# Fitting a helical minibinder to the toxin CcdB

The site on the bacterial toxin CcdB posed a familiar chemical problem. Exposed leucines and isoleucines lay among charged side chains and open backbone groups, spread over a helix, strands and loops. A binder for such a surface has to cover the greasy parts while compensating any polar group that it strips of water. The structures and binding effects described here were all computed, and none has been tested by experiment.

Target sequence: MAKYDVYYAKADKTLLVDCQADILELLDTRVVVPLLPVADAPKPARHLNPLIELGGESYVMATQFLASISVRDLGDKIATLSDRNDDVNRALDTLITGF

Starting minibinder, 83 residues: SNMEEMALSTAESAVKLAGGDKKLTELLEKMKKAFDDGDEEKFIKSFIEFIQVFYEIFKDDPDNIEANHILTLLAALISRMVN

Structure prediction before any mutation:
């Protein structure tokens, strides 16, 4: 598993993007952000909540819901957002620094 | 840097939550010295060790909301500092 990988949560099939640096591989947890279907998501804030396209569907990266999850609770990998790394990192920076 | 200052502030909170744990206090002092010396490599190395020790202290208390929030912020900070 690597940063930017997208998984299903085992519990409810929510899409989760892995936001954790690979250097923390010894932890049994990953820092994740949910990708919520646009219809189910709060109104997106600029930079904080980028829109992500996966499999022809649009999702809001709900960065304010960042959380740690046990690796055991991550389901199948279904994608990677490595080509969107700038948008993902900008969202994380916005959350952390308040910009 | 601003990220290093936030990491130090968050690590202070982690040490307080852990009741002044000896190992976490030691690692925080290494982070502070590395910060004062401008040694980013040593700062990051000490910070990674700090996070691992903090995780081990609280891993058996999964309902500790404050520990979970601190761990999440520590992990997010290092993940942006090494990327």

In the starting model, the binder met the target mainly through helix 4, with support from helix 3 and a contact from helix 1. Each variant carried one mutation and was compared with the best design up to that point, called the reference.

## The margins of the interface

Ala7Ile, in binder helix 1, was a predicted regression from the reference. Ala7 had no stable contact with the target, although its neighbor Met6 rested on target Ile96, and the isoleucine variant could not be placed reliably. A bulky, branched side chain may have disturbed the binder's own packing, but the contacts did not explain the loss.

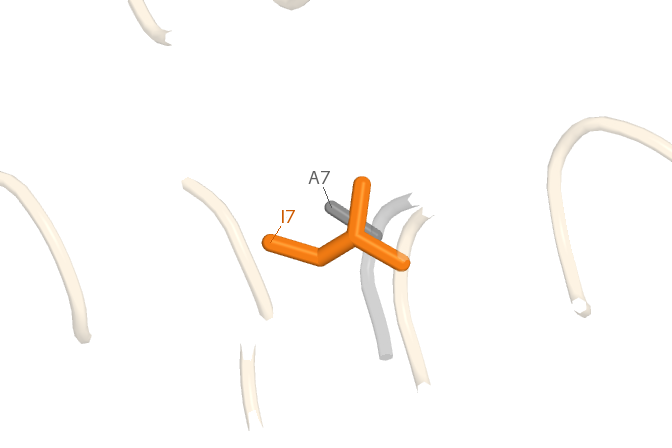
Ala7Ile, with the old side chain in gray and the new one in orange; target residues, blue in the close-ups, were too distant to be drawn here. In every panel, a dashed line is a polar contact in that particular model; the text follows the consensus of the predictions, so the two can differ.

In terms of predicted binding, Glu40Asp put the binder on par with the reference. Glu40, in helix 3, made no lasting contact with the target, and aspartate preserved its charge on a chain one methylene shorter. That would suit a position away from the interface, although the variant's binding geometry was uncertain. Glu40 was retained.

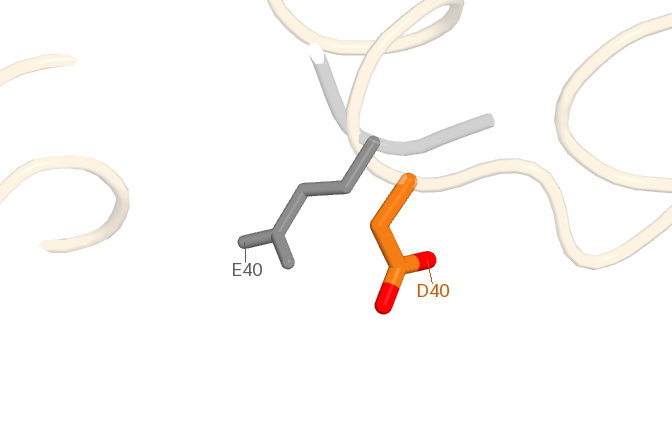
Glu40Asp, with no target residue near enough to be drawn.

When Ile51Gln went into the binder, predicted affinity fell. Ile51, also in helix 3, only grazed target Leu27, and the glutamine variant gave no dependable model of the complex. A polar amide was plausibly a poor substitute for hydrocarbon beside this leucine-rich target loop.

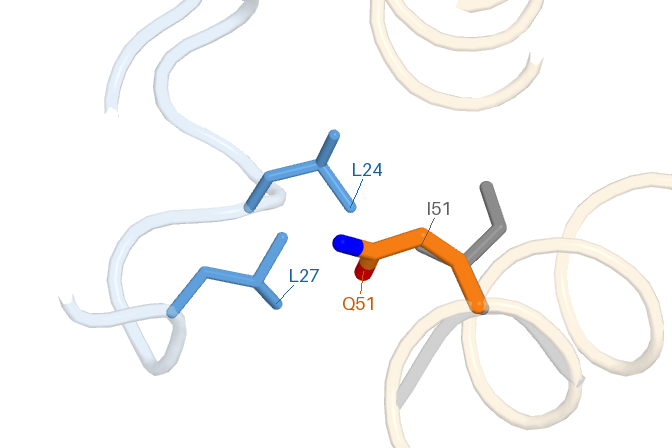
Ile51Gln, laid onto the reference pose beside target Leu24 and Leu27.

Leu71Met seemed to leave modeled affinity lower. Binder Leu71, in helix 4, brushed target Leu27 and Thr29, whereas the placement of the methionine variant was unresolved. Both side chains are hydrophobic, so the cost may have come from trading a branched shape for a more flexible one. The starting design remained the reference.

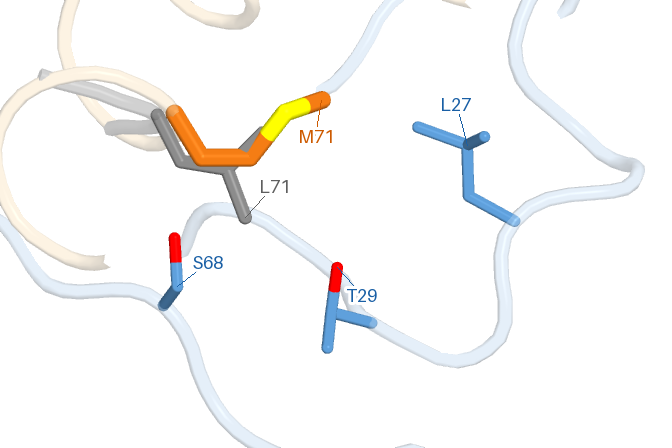
Leu71Met near target Leu27, Thr29 and Ser68.

## The C-terminal end of helix 4

Ser79Asp was a large predicted improvement on the reference. Binder Ser79 had lain against target Gln20 and Ala21 and formed a hydrogen bond with the Ala21 backbone. Aspartate gave up that bond, stayed against Ala21 and made a salt bridge with target Lys3. Elsewhere, binder Asn68 gained a hydrogen bond to the backbone of target Ser68, while binder Asn83 lost one to target Asn89.

Charge pairing was the likeliest source of the gain. Target Lys3 sat close to the binder's positively charged Arg80, so a carboxylate at position 79 could both engage the lysine and soften that repulsion. The Asp79 design became the reference.

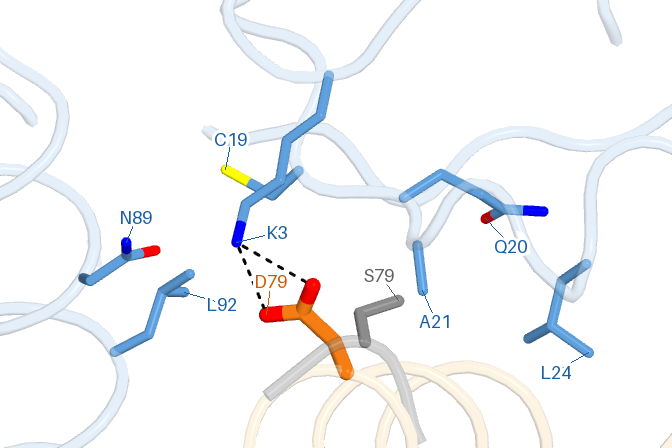
Ser79Asp among target residues including Lys3, Gln20, Ala21 and Asn89.

For binding the target, Arg80Asn was predicted to make the binder far inferior to this reference. Despite its proximity to Lys3, binder Arg80 had fitted the target helix well, lying along Asn89, Leu92, Asp93 and Ile96 and forming a salt bridge with Asp93. No trustworthy arrangement emerged with asparagine, which is short and neutral and probably supplied neither the packing nor the ion pair.

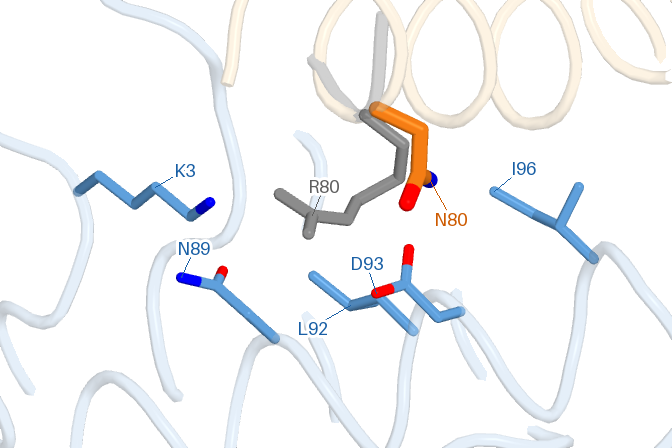
Arg80Asn, superimposed on the reference pose with target Lys3, Asn89, Leu92, Asp93 and Ile96.

With Arg80Lys in the binder, computed affinity fell sharply. Lysine kept the positive charge, yet the variant could not be positioned with any certainty, suggesting that charge alone was insufficient. Arginine reaches farther, and its flat guanidinium group can donate hydrogen bonds over a wider span, which may have let it pair with target Asp93 while still lying along the helix.

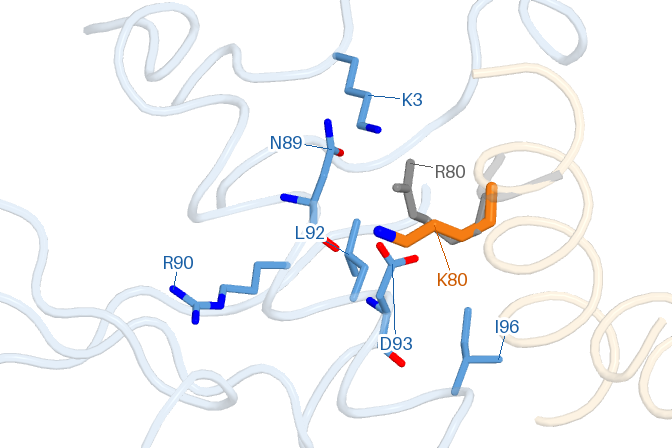
Arg80Lys, laid onto the reference pose near target Lys3, Asn89, Arg90, Leu92, Asp93 and Ile96.

Arg80His appeared to leave predicted affinity much lower. The arginine's salt bridge and packing gave way to a poorly defined complex. Histidine is shorter and mostly uncharged at neutral pH, so the replacements at this position together pointed to a need for arginine's combination of reach, charge and shape. Arg80 stayed.

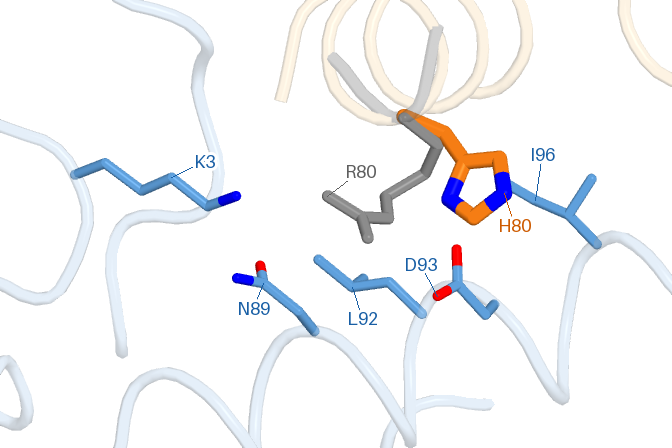
Arg80His, overlaid on the reference pose with target Lys3, Asn89, Leu92, Asp93 and Ile96.

## Helix 3 beside target Asp28

Tyr55Met was a large computed regression from the reference. Binder Tyr55 had leaned on target Leu27 and Asp28, with hydrogen bonds to both the backbone and the side chain of Asp28. The methionine variant had no reliable binding mode. Methionine offers hydrophobic surface but no side-chain hydrogen-bond donor, so losing the polar link to Asp28 was a reasonable explanation.

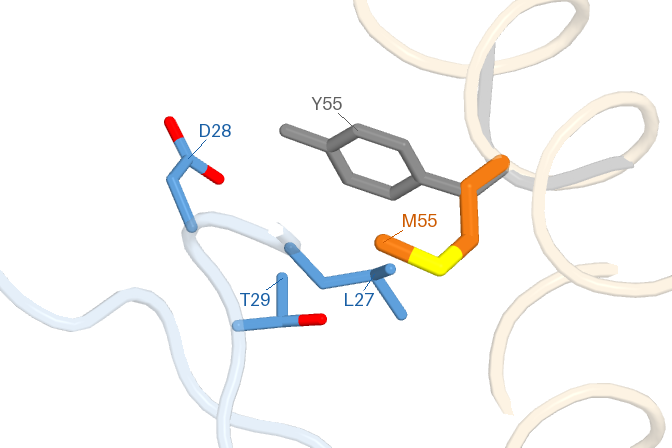
Tyr55Met, placed on the reference pose beside target Leu27, Asp28 and Thr29.

## The middle of helix 4

In terms of modeled binding, Ala76Val made the binder superior to the reference. Binder Ala76 had scarcely reached target Leu66 and Ile96, whereas valine settled against Leu92 and Ile96. Binder Thr72 also picked up a contact with target Val31. The added methyl groups probably filled spare room against the hydrophobic face of the target helix, enough to offset valine's weaker preference for helices. Val76 was carried forward alongside Asp79.

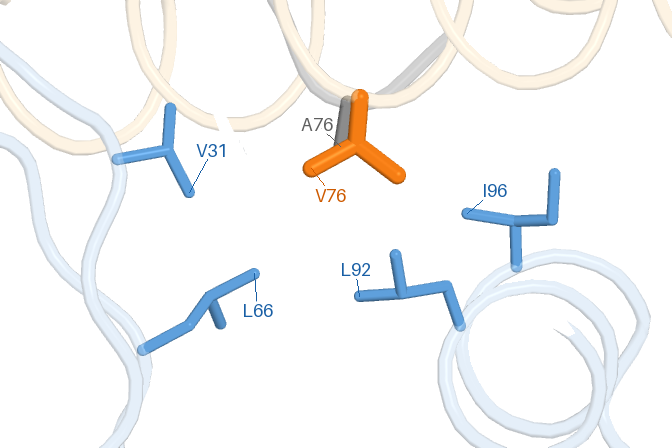
Ala76Val with target Val31, Leu66, Leu92 and Ile96.

When Leu73Lys was put into the binder, predicted affinity rose. Leu73 had made only glancing contact with target Ile96. Lysine lay against target Phe99, and binder Leu77 gained a contact with that residue too. No salt bridge appeared, so the benefit may have come from lysine's long aliphatic stem reaching the phenylalanine while its charged tip stayed solvated. Lys73 joined the reference.

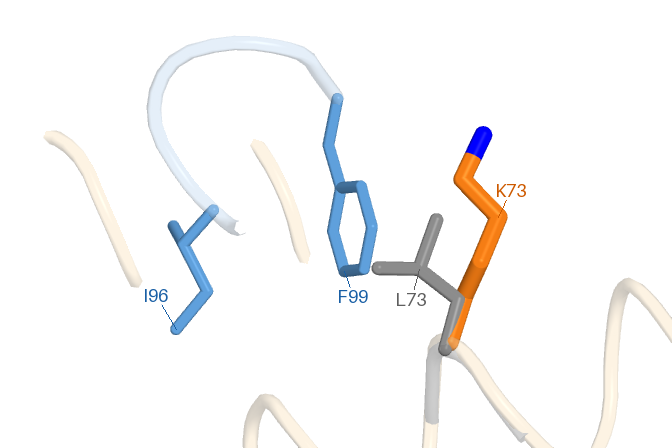
Leu73Lys beside target Ile96 and Phe99.

Thr72Asn, it seemed, left computed affinity far lower. Binder Thr72 had nestled against target Val31, Leu66 and Ala67 and was hydrogen-bonded to both the backbone and the side chain of Ser68. With asparagine, the complex could not be modeled convincingly. Threonine presents a methyl and a hydroxyl close together, which suited this partly greasy, partly polar strand surface, and a longer amide presumably could not serve both roles.

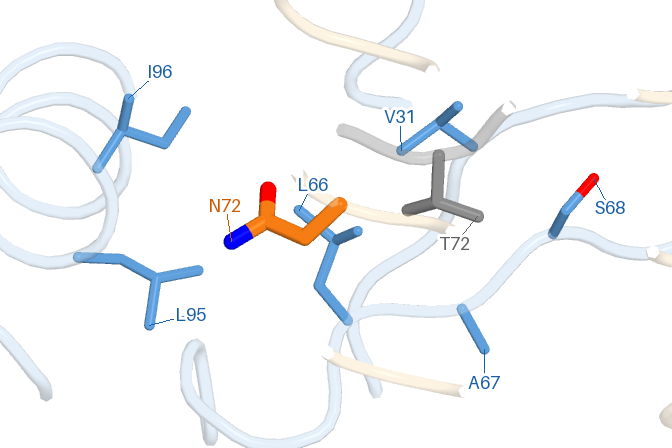
Thr72Asn among target residues including Val31, Leu66, Ala67 and Ser68.

Leu77Lys was a steep regression in predicted binding. Binder Leu77 had covered target Ile96 and Phe99, and the lysine variant found no well-defined position on the target. The same substitution had helped at position 73, but there the leucine was hardly engaged. Here it probably broke up established hydrophobic packing and brought an unpaired charge into the patch. The reference kept both Thr72 and Leu77.

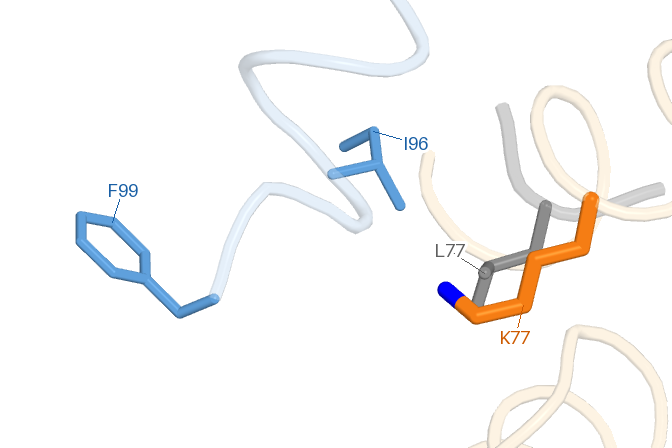
Leu77Lys beside target Ile96 and Phe99.

## Helix 3 along the leucine-rich loop

As for binding the target, Gln52Glu was predicted to leave the binder level with the reference. Binder Gln52 had just skimmed target Leu27, and glutamate was similarly marginal against Leu26 and Leu27. The new charge found no partner and presumably stayed in water at the rim. The mutation was not adopted.

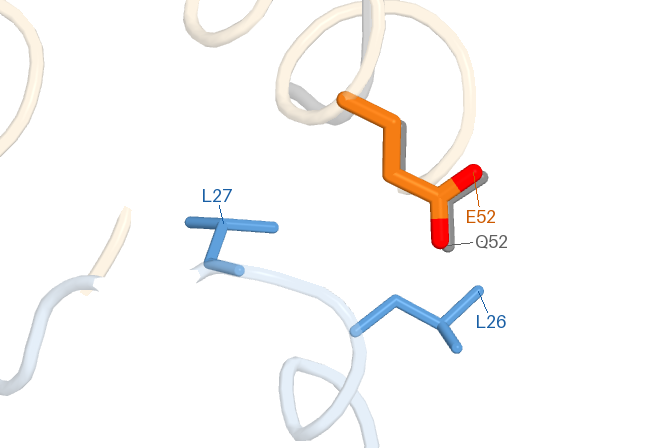
Gln52Glu near target Leu26 and Leu27.

When Tyr55Asn was introduced, modeled affinity held. In this reference, binder Tyr55 rested on target Leu27 and Asp28 and bonded to the Asp28 backbone. Asparagine lost the ring's packing but formed a hydrogen bond with the Asp28 side chain. Elsewhere, binder Leu71 gained contact with target Ser68, and binder Ile78 and Val82 with target Ile23.

Set beside Tyr55Met, this suggested that a hydrogen bond to Asp28 mattered more than bulk. However, the two mutations were made on different references, and the added helix 4 contacts may have compensated for the missing ring. Tyr55 stayed in the reference.

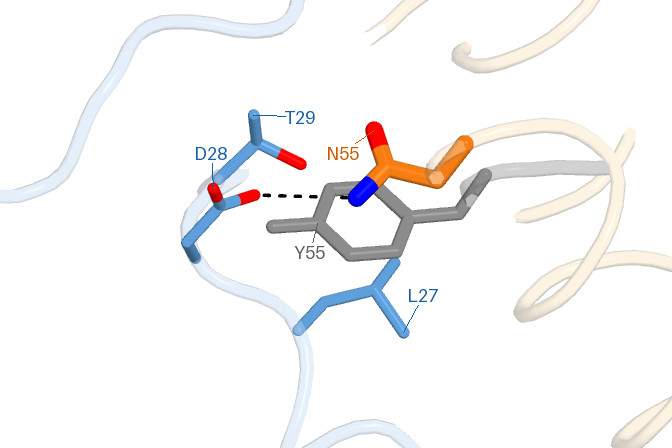
Tyr55Asn with target Leu27, Asp28 and Thr29.

Ile51Met appeared to leave expected affinity much lower. Binder Ile51 by now sat against target Leu24, and methionine reached both Leu24 and Leu27. Binder Tyr55 gained a hydrogen bond to target Asp28, while binder Thr72 lost its contact with target Val31. These changes did not readily explain so large a loss. Since glutamine had also fared worse here, isoleucine's compact, branched shape may have helped to seat the helices.

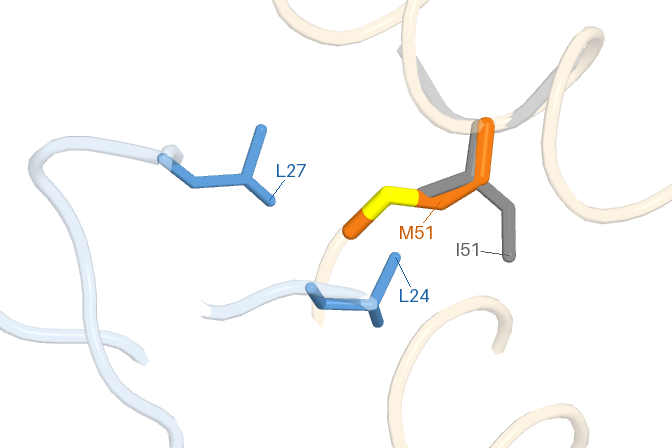
Ile51Met beside target Leu24 and Leu27.

## The interface as a whole

The best design was Leu73Lys + Ala76Val + Ser79Asp. It was predicted to bind far better than the start, and its interface was modeled with confidence.

Final sequence: SNMEEMALSTAESAVKLAGGDKKLTELLEKMKKAFDDGDEEKFIKSFIEFIQVFYEIFKDDPDNIEANHILTKLAVLIDRMVN

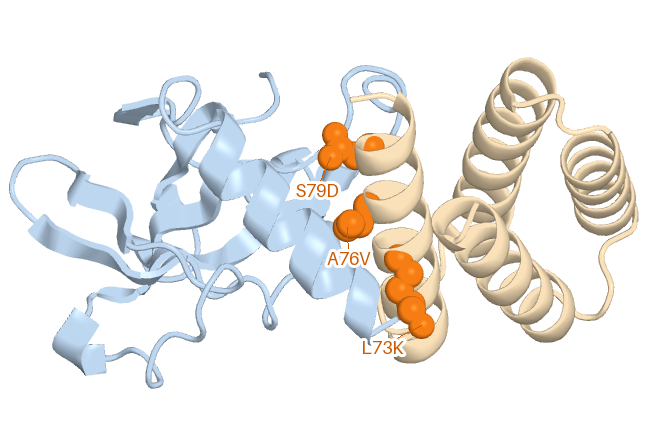
The whole final complex, with the target in pale blue, the binder in pale orange and the side chains changed by Leu73Lys + Ala76Val + Ser79Asp as orange spheres.

The predictions favored a binder whose helix 4 carried most of the interface, with paired charges next to closely fitted hydrophobic contacts. Aspartate at binder position 79 met target Lys3, and arginine at 80 met target Asp93. Valine at 76 and leucine at 77 covered target Ile96, while Leu77 and a long lysine at 73 shared target Phe99. Threonine at 72 provided both packing and hydrogen bonds on the target strand around Ser68. On helix 3, the models preferred isoleucine at 51 against target Leu24 and a side chain at 55, either tyrosine or asparagine, that could hydrogen-bond to target Asp28.

Conservative changes at the peripheral binder positions 40 and 52 made little predicted difference. The models argued against replacing binder Arg80, even with lysine, and against an amide at 72, lysine at 77, glutamine at 51 or isoleucine at 7. Methionine was disfavored at 51, 55 and 71 alike, suggesting that hydrophobic surface helped on this target only when its shape fitted and the nearby polar groups kept their partners.